# Tuning a nanobody against a HicB family protein

The nanobody covered a largely hydrophobic surface on a HicB family protein from Planctomycetota, made up of a helix face, a neighbouring strand with its adjoining loop, and a segment near the N-terminus. All structures and mutational effects described here were computed rather than measured.

Target: MSTRSKESSGRKAKASKLLDRPFDPALLKRARKIACGYRLVLEVDKEAGFIGSSVELPGVFADGPTPDSCVEATQQALAFAVATMIECGQNPPAPASTDKRDVQVNVRLTAHEKSLLQEAARRLGFKGISDFVRIAALERTSAA

Starting nanobody: EVQLVESGGGLVQAGGSLRLSCVASGIISPFSMMAWYRQPPGNERDWVATINRDFIPYADSVKGRFTVSRDNAKNTLYLQMNSLEPEDTATYYCWDFNNDIWGQGTLVTVSS

The two are predicted to dock like this:
Amino acid sequence: MSTRSKESSGRKAKASKLLDRPFDPALLKRARKIACGYRLVLEVDKEAGFIGSSVELPGVFADGPTPDSCVEATQQALAFAVATMIECGQNPPAPASTDKRDVQVNVRLTAHEKSLLQEAARRLGFKGISDFVRIAALERTSAA
Amino acid sequence: EVQLVESGGGLVQAGGSLRLSCVASGIISPFSMMAWYRQPPGNERDWVATINRDFIPYADSVKGRFTVSRDNAKNTLYLQMNSLEPEDTATYYCWDFNNDIWGQGTLVTVSS
Repeated sequence: MSTRSKESSGRKAKASKLLDRPFDPALLKRARKIACGYRLVLEVDKEAGFIGSSVELPGVFADGPTPDSCVEATQQALAFAVATMIECGQNPPAPASTDKRDVQVNVRLTAHEKSLLQEAARRLGFKGISDFVRIAALERTSAA
Repeated sequence: EVQLVESGGGLVQAGGSLRLSCVASGIISPFSMMAWYRQPPGNERDWVATINRDFIPYADSVKGRFTVSRDNAKNTLYLQMNSLEPEDTATYYCWDFNNDIWGQGTLVTVSS
């Protein structure tokens, strides 16, 4: 009969409501949305069954006796890690499946440099200097 | 079922050091995410540090002064607190994310 164990666990869980939850619910919901897009890696382990991690946050781990339970635990650990990073003012990695242009970088240019880049963007058919700079820089990152 | 018991709190002068322990009564996976929180007198609970394998973030207020670690053989989570300041006065709690279990807390008082 595990009724006392469940009550004790429930009491400890209810007692924890006297302390603030570790994360604001809206923050945790946002963190889960980010983390659910991460690419998961499962490895068989003789002791734990399965060990889970992700490509985007490789330092965070969880485990579970079955693949399903391990995925669930790993997604929870990733959500908590992302929530922690956001609270610390750090930017969690973007999921590989998300390619929105929602990050901004500011670059200071001389007036001459700006004129050259604007003219090049116009001549090459880009909508503006930002699009041209983004594409040109990305092409450079694929050069080995 | 897992229970957590913190110890090592006490009265210490500013600039001093303390090492807190959080002993689990059952087996805790080395992959379990655990954390230290603290509640200053009359204030809300604040996050201090988290540990999950290689993910070990700290609150800005304790970076460089506090170190979290764990000893899996002893089933124990540690918080080493150095260069203590009166603002560190609080009841310190450990928390197991996976089971949503808190310890009872250990009081740290830092006198000027």

Residues are numbered sequentially along each chain, not by an antibody scheme. Each trial was built on and compared with the template, meaning the best design so far.

## CDR2 between the target's loop and helix

Trial 1 made N52H in CDR2, and the modelled interaction got much weaker. Asn52 had rested against the target's Val60 and hydrogen-bonded to the backbone of its Phe61. With histidine, the binder could not be placed reliably. A hydrogen bond to backbone demands precise geometry, which the bulkier ring may have been unable to supply.

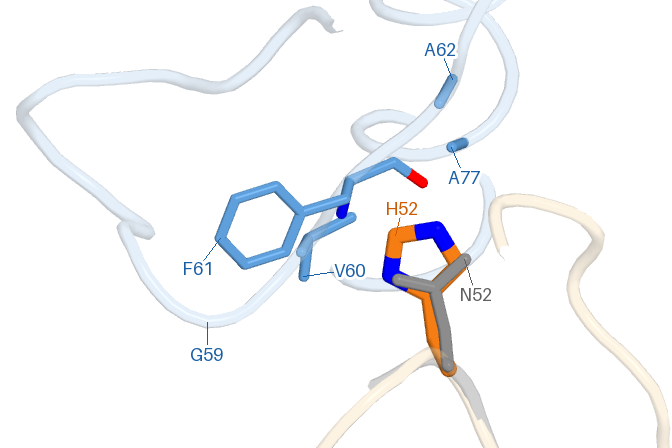
N52H is laid onto the earlier pose near target Val60 and Phe61, with the old side chain gray, the new one orange and target residues blue. In every panel, a dashed line is a polar contact in that particular model; the text follows the consensus of the predictions, so the two can differ.

Trial 2, F55I in CDR2, brought a large predicted loss. Phe55 had bridged the target's loop at Val60 and its helix at Ala81, Thr84 and Met85. The variant's binding position was uncertain. Isoleucine is also hydrophobic, but its shorter, branched shape probably could not fill the same space.

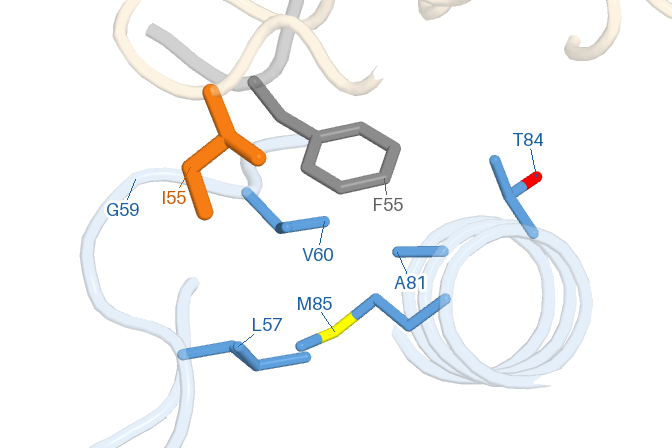
F55I is shown among target Val60, Ala81, Thr84 and Met85.

Trial 3 paired N52F with I101K in CDR3 and was predicted to be strongly deleterious. Ile101 had made no consistent contact, and the variant gave no dependable model of the complex. Phenylalanine cannot form the side-chain hydrogen bond of Asn52, a plausible cause, although neither mutation was tested alone.

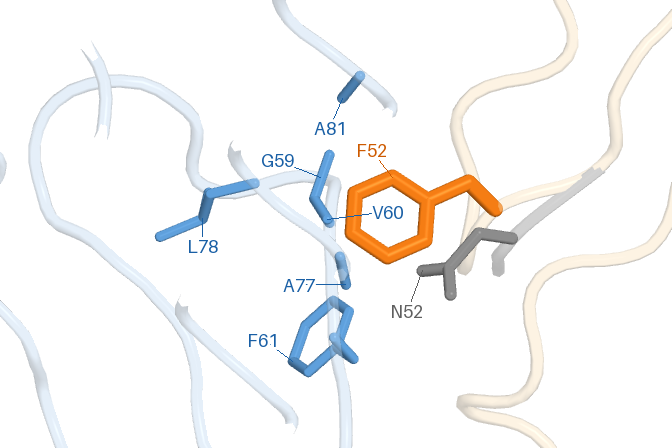
N52F is overlaid on the earlier pose beside target Val60, Phe61 and Ala77.

In trial 4, P57S in CDR2 made the modelled interaction weaker. Proline had leaned on the target's Thr84, whereas serine only grazed that residue and nearby Cys88. The binder shifted, bringing its Asp54 against target Gly59, but this apparently did not make up for losing the nonpolar ring.

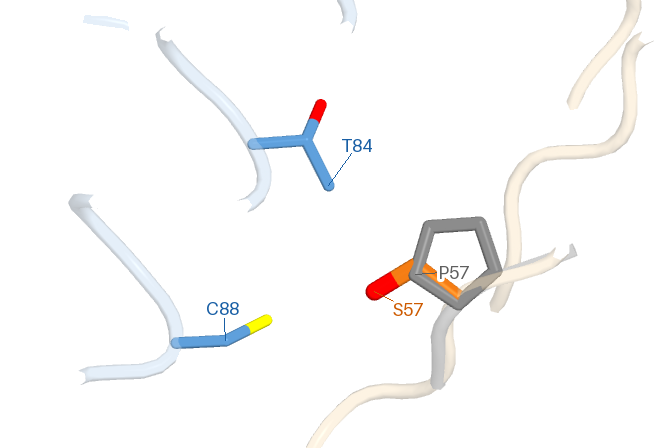
P57S is shown next to target Thr84 and Cys88.

Trial 5, D54G in CDR2, was predicted to be neutral. Both residues formed the same backbone-to-backbone hydrogen bond with target Gly59. Such a bond needs no side chain, which likely explains the tolerance. The starting design remained the template.

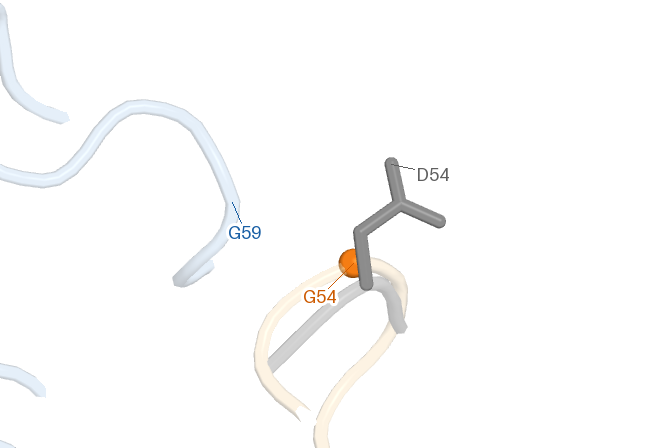
D54G is shown beside target Gly59.

## CDR1 along the target's strand

Trial 6 combined P30R and F31N in CDR1, and the modelled interaction got stronger. Pro30 had lacked a steady partner, while Arg30 formed a salt bridge with target Asp45. Phe31 had lain against the target's Ile51, Phe61, Ala62 and Asp63. In a shifted pose, Asn31 gave up Ile51, kept the others and added a hydrogen bond to Asp63. Polar side chains seemed to suit this acidic edge, though the share of each mutation was unknown. The variant became the template.

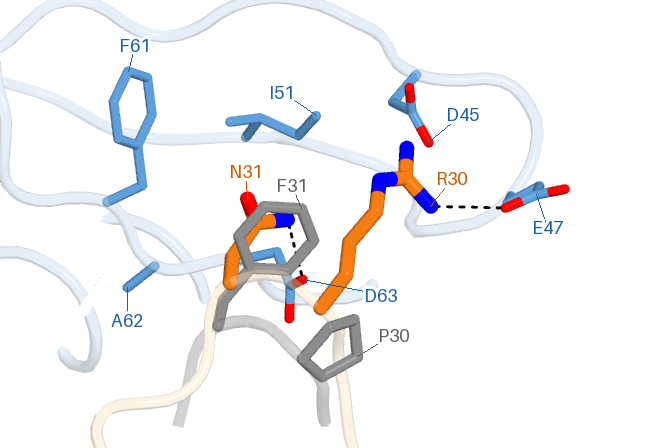
P30R and F31N are shown with target Asp45, Ile51, Phe61 and Asp63.

Trial 7 changed the same positions with R30N and N31I, giving what was expected to be a much weaker binder. No reliable pose emerged. Asparagine lacks the charge for a salt bridge with target Asp45, and an isoleucine side chain cannot hydrogen-bond to target Asp63, so either loss could have contributed.

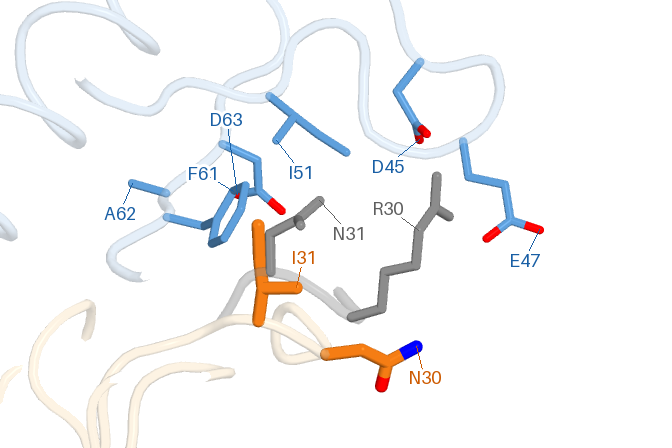
R30N and N31I are shown near target Asp45 and Asp63.

Trial 8, S29Y in CDR1, left predicted binding about the same. Serine had hydrogen-bonded to target Asp63, and tyrosine rested against that residue instead. The new packing may have offset the lost bond. The template kept serine.

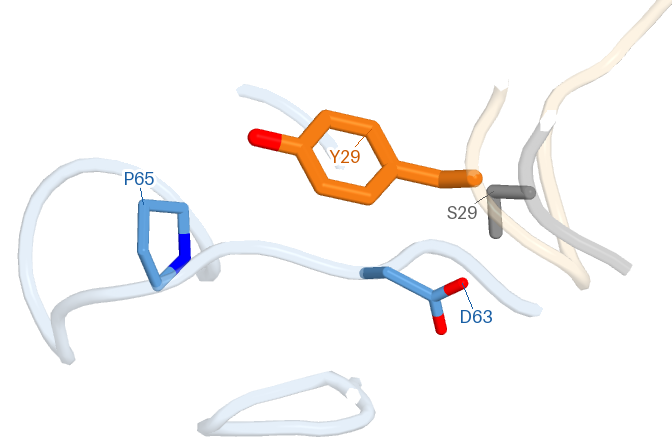
S29Y is shown beside target Asp63 and Pro65.

## CDR2 around the target's Phe61 and Thr84

Trial 9 introduced R53K and P57R in CDR2, for a large predicted loss. Arg53 had lain against target Phe61, and Pro57 against target Thr84. The variant could not be positioned with confidence. A long, charged arginine may have fitted poorly where compact proline met the helix, but the lysine could also have mattered.

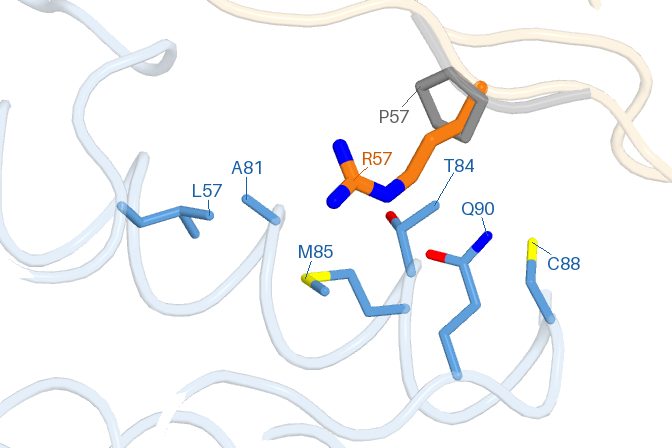
P57R is laid onto the earlier pose near target Thr84, Met85 and Cys88.

With N52Y and F55Y in trial 10, the modelled interaction got much weaker. The binder adopted a different pose. Tyr52 still touched target Phe61 but hydrogen-bonded to target Asp63 instead of the Phe61 backbone. Tyr55 left the helix for the target's Ile51 and Phe61. The original site may have had no room for the added ring or hydroxyl groups, and new contacts elsewhere did not appear to compensate.

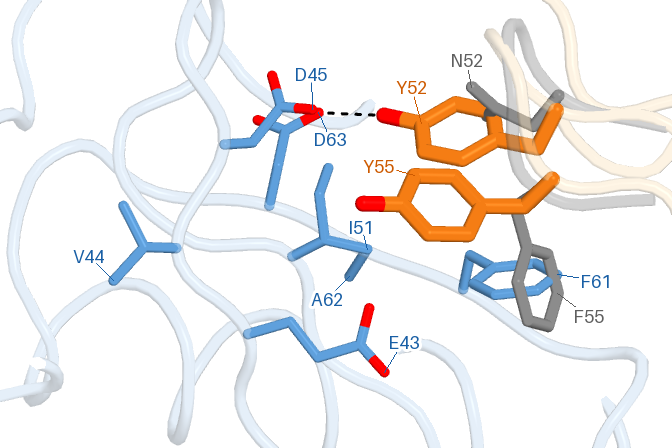
N52Y and F55Y are shown near target Ile51, Phe61 and Asp63, with the old binder laid onto the new pose.

## The helix face and its flanks

Trial 11, M33F in CDR1, was predicted to be beneficial. Methionine had contacted Ala77 and Phe80 on the target's helix, and phenylalanine kept these while also reaching Ala81. Alanines leave shallow, nonpolar space on a helix, which a flat ring plausibly covered better. The binder's Trp95 lost its contact with target Phe80, but the mutation was carried into the template.

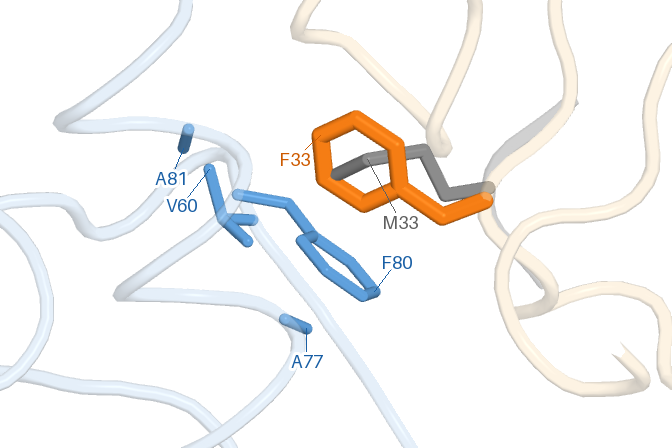
M33F is shown against target Ala77, Phe80 and Ala81.

Trial 12 joined N31K in CDR1 with W95L in CDR3, and the predicted loss was large. Leucine preserved the contact that tryptophan had made with target Pro22. Lys31, however, only brushed target Asp63, without the packing or hydrogen bond of asparagine. The pose shifted, and the binder's Arg30 lost its salt bridge to target Asp45. The mutations were not separated, but placing a positive charge near an acid had not been enough to pair them.

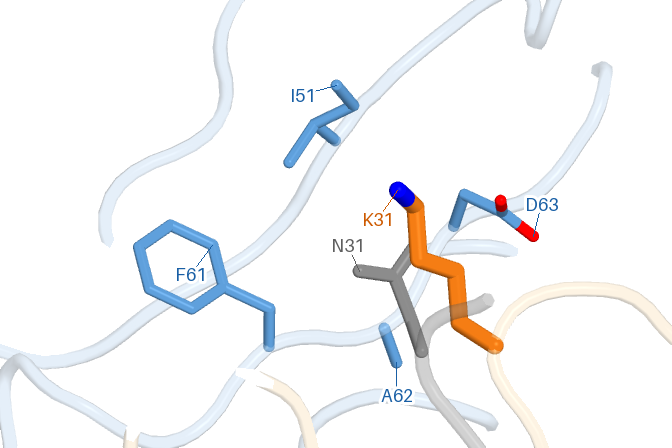
N31K is shown with target Phe61, Ala62 and Asp63.

Trial 13, R53F in CDR2, was expected to yield a weaker binder. Phenylalanine sat against target Phe61 as arginine had, yet the binder's Asn31 lost its hydrogen bond to target Asp63. The cost may therefore have been indirect, falling on a neighbouring loop.

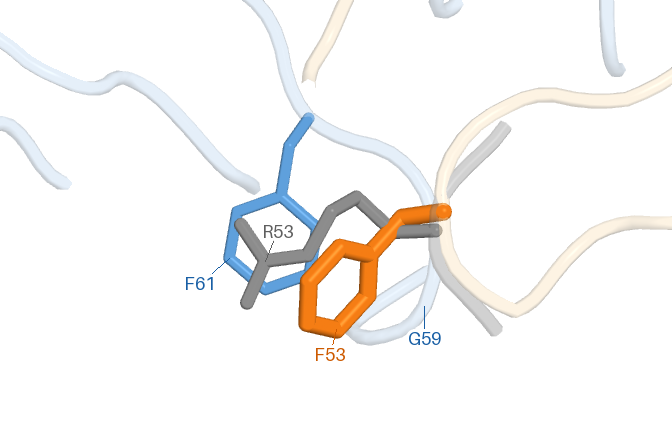
R53F is shown beside target Gly59 and Phe61.

## CDR3 and the edges of the site

Trial 14 made D100Q in CDR3 and produced a predicted gain. Neither aspartate nor glutamine touched the target consistently, so the contacts did not explain the result. The mutation, which removed a negative charge, entered the template.

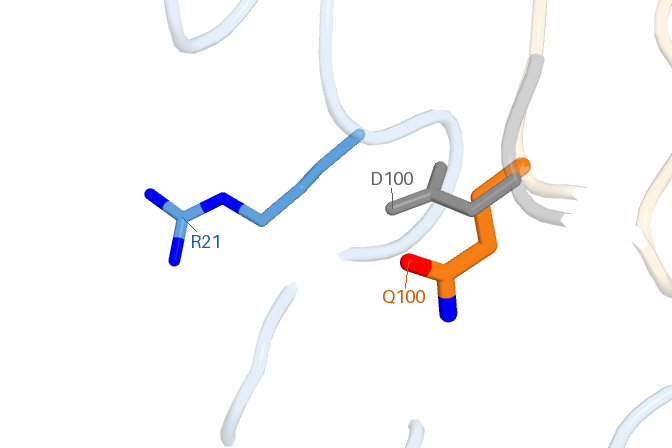
D100Q is shown with target Arg21.

In trial 15, R30Y in CDR1 and W95M in CDR3 were together predicted to be strongly deleterious. The binder settled into another pose. Its salt bridge to target Asp45 disappeared, leaving Tyr30 in faint contact with target Glu47. Met95 lay against target Phe80, whereas tryptophan had met target Pro22. Losing the charge, the large ring or both could have unseated the binder.

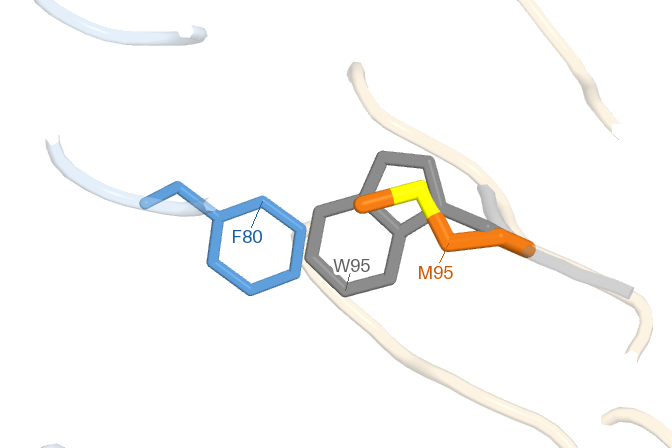
W95M is shown near target Phe80, with the old binder overlaid on the new pose.

Trial 16, R53M in CDR2, weakened the modelled interaction. Methionine retained the packing against target Phe61, so the contacts offered no clear reason. As with phenylalanine here, a nonpolar side chain seemed an incomplete substitute for arginine, which stayed.

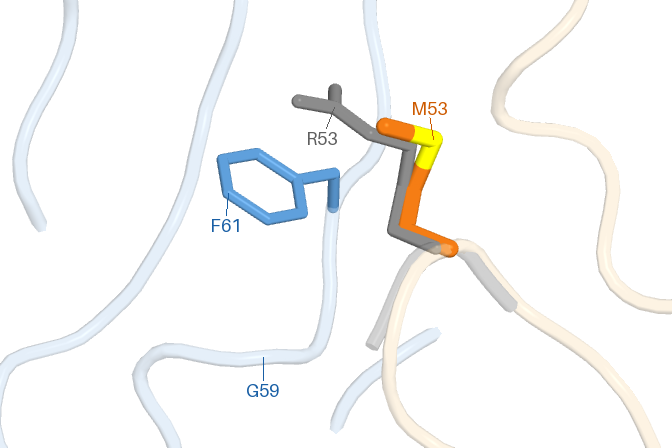
R53M is shown next to target Gly59 and Phe61.

## The whole interface

The best design came from trial 14 and carried P30R, F31N, M33F and D100Q. Its interface was modelled with confidence, and it was expected to be a much stronger binder than the starting nanobody.

Final nanobody: EVQLVESGGGLVQAGGSLRLSCVASGIISRNSFMAWYRQPPGNERDWVATINRDFIPYADSVKGRFTVSRDNAKNTLYLQMNSLEPEDTATYYCWDFNNQIWGQGTLVTVSS

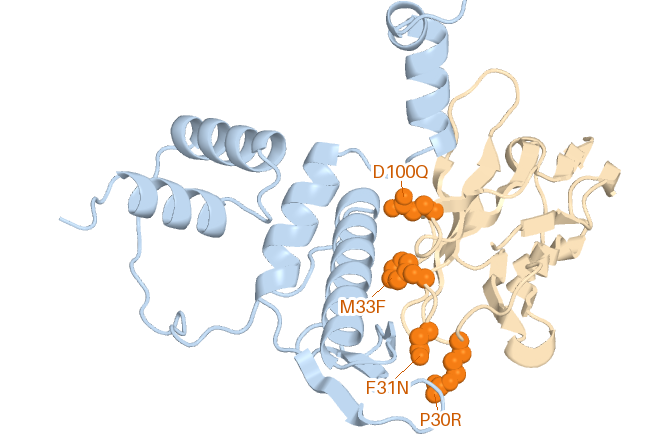
The final complex is shown with the target pale blue, the binder pale orange and side chains that differ from the start as orange spheres.

The predictions favored a hydrophobic centre with well-placed polar contacts beside it. On the target's helix, they favored phenylalanine at binder positions 33 and 55 and compact proline at 57. The binder's Trp47 and Phe97 also covered that helix, while its Tyr37, Trp95, Phe97 and Trp102 met the N-terminal segment. None of these was mutated alone.

Along the target's loop and strand, the favored binder residues were a small Asn52 bonding to the Phe61 backbone, Arg53 against Phe61, a positive Arg30 reaching Asp45, and Asn31 donating a hydrogen bond to Asp63. Glutamine was preferred to aspartate at binder position 100, while positions 29 and 54 tolerated the mutations tried.

The predictions argued against rings at binder position 52, isoleucine at 55, serine at 57, nonpolar replacements at 53, and combinations that broke the polar contacts between CDR1 and the target's acidic edge.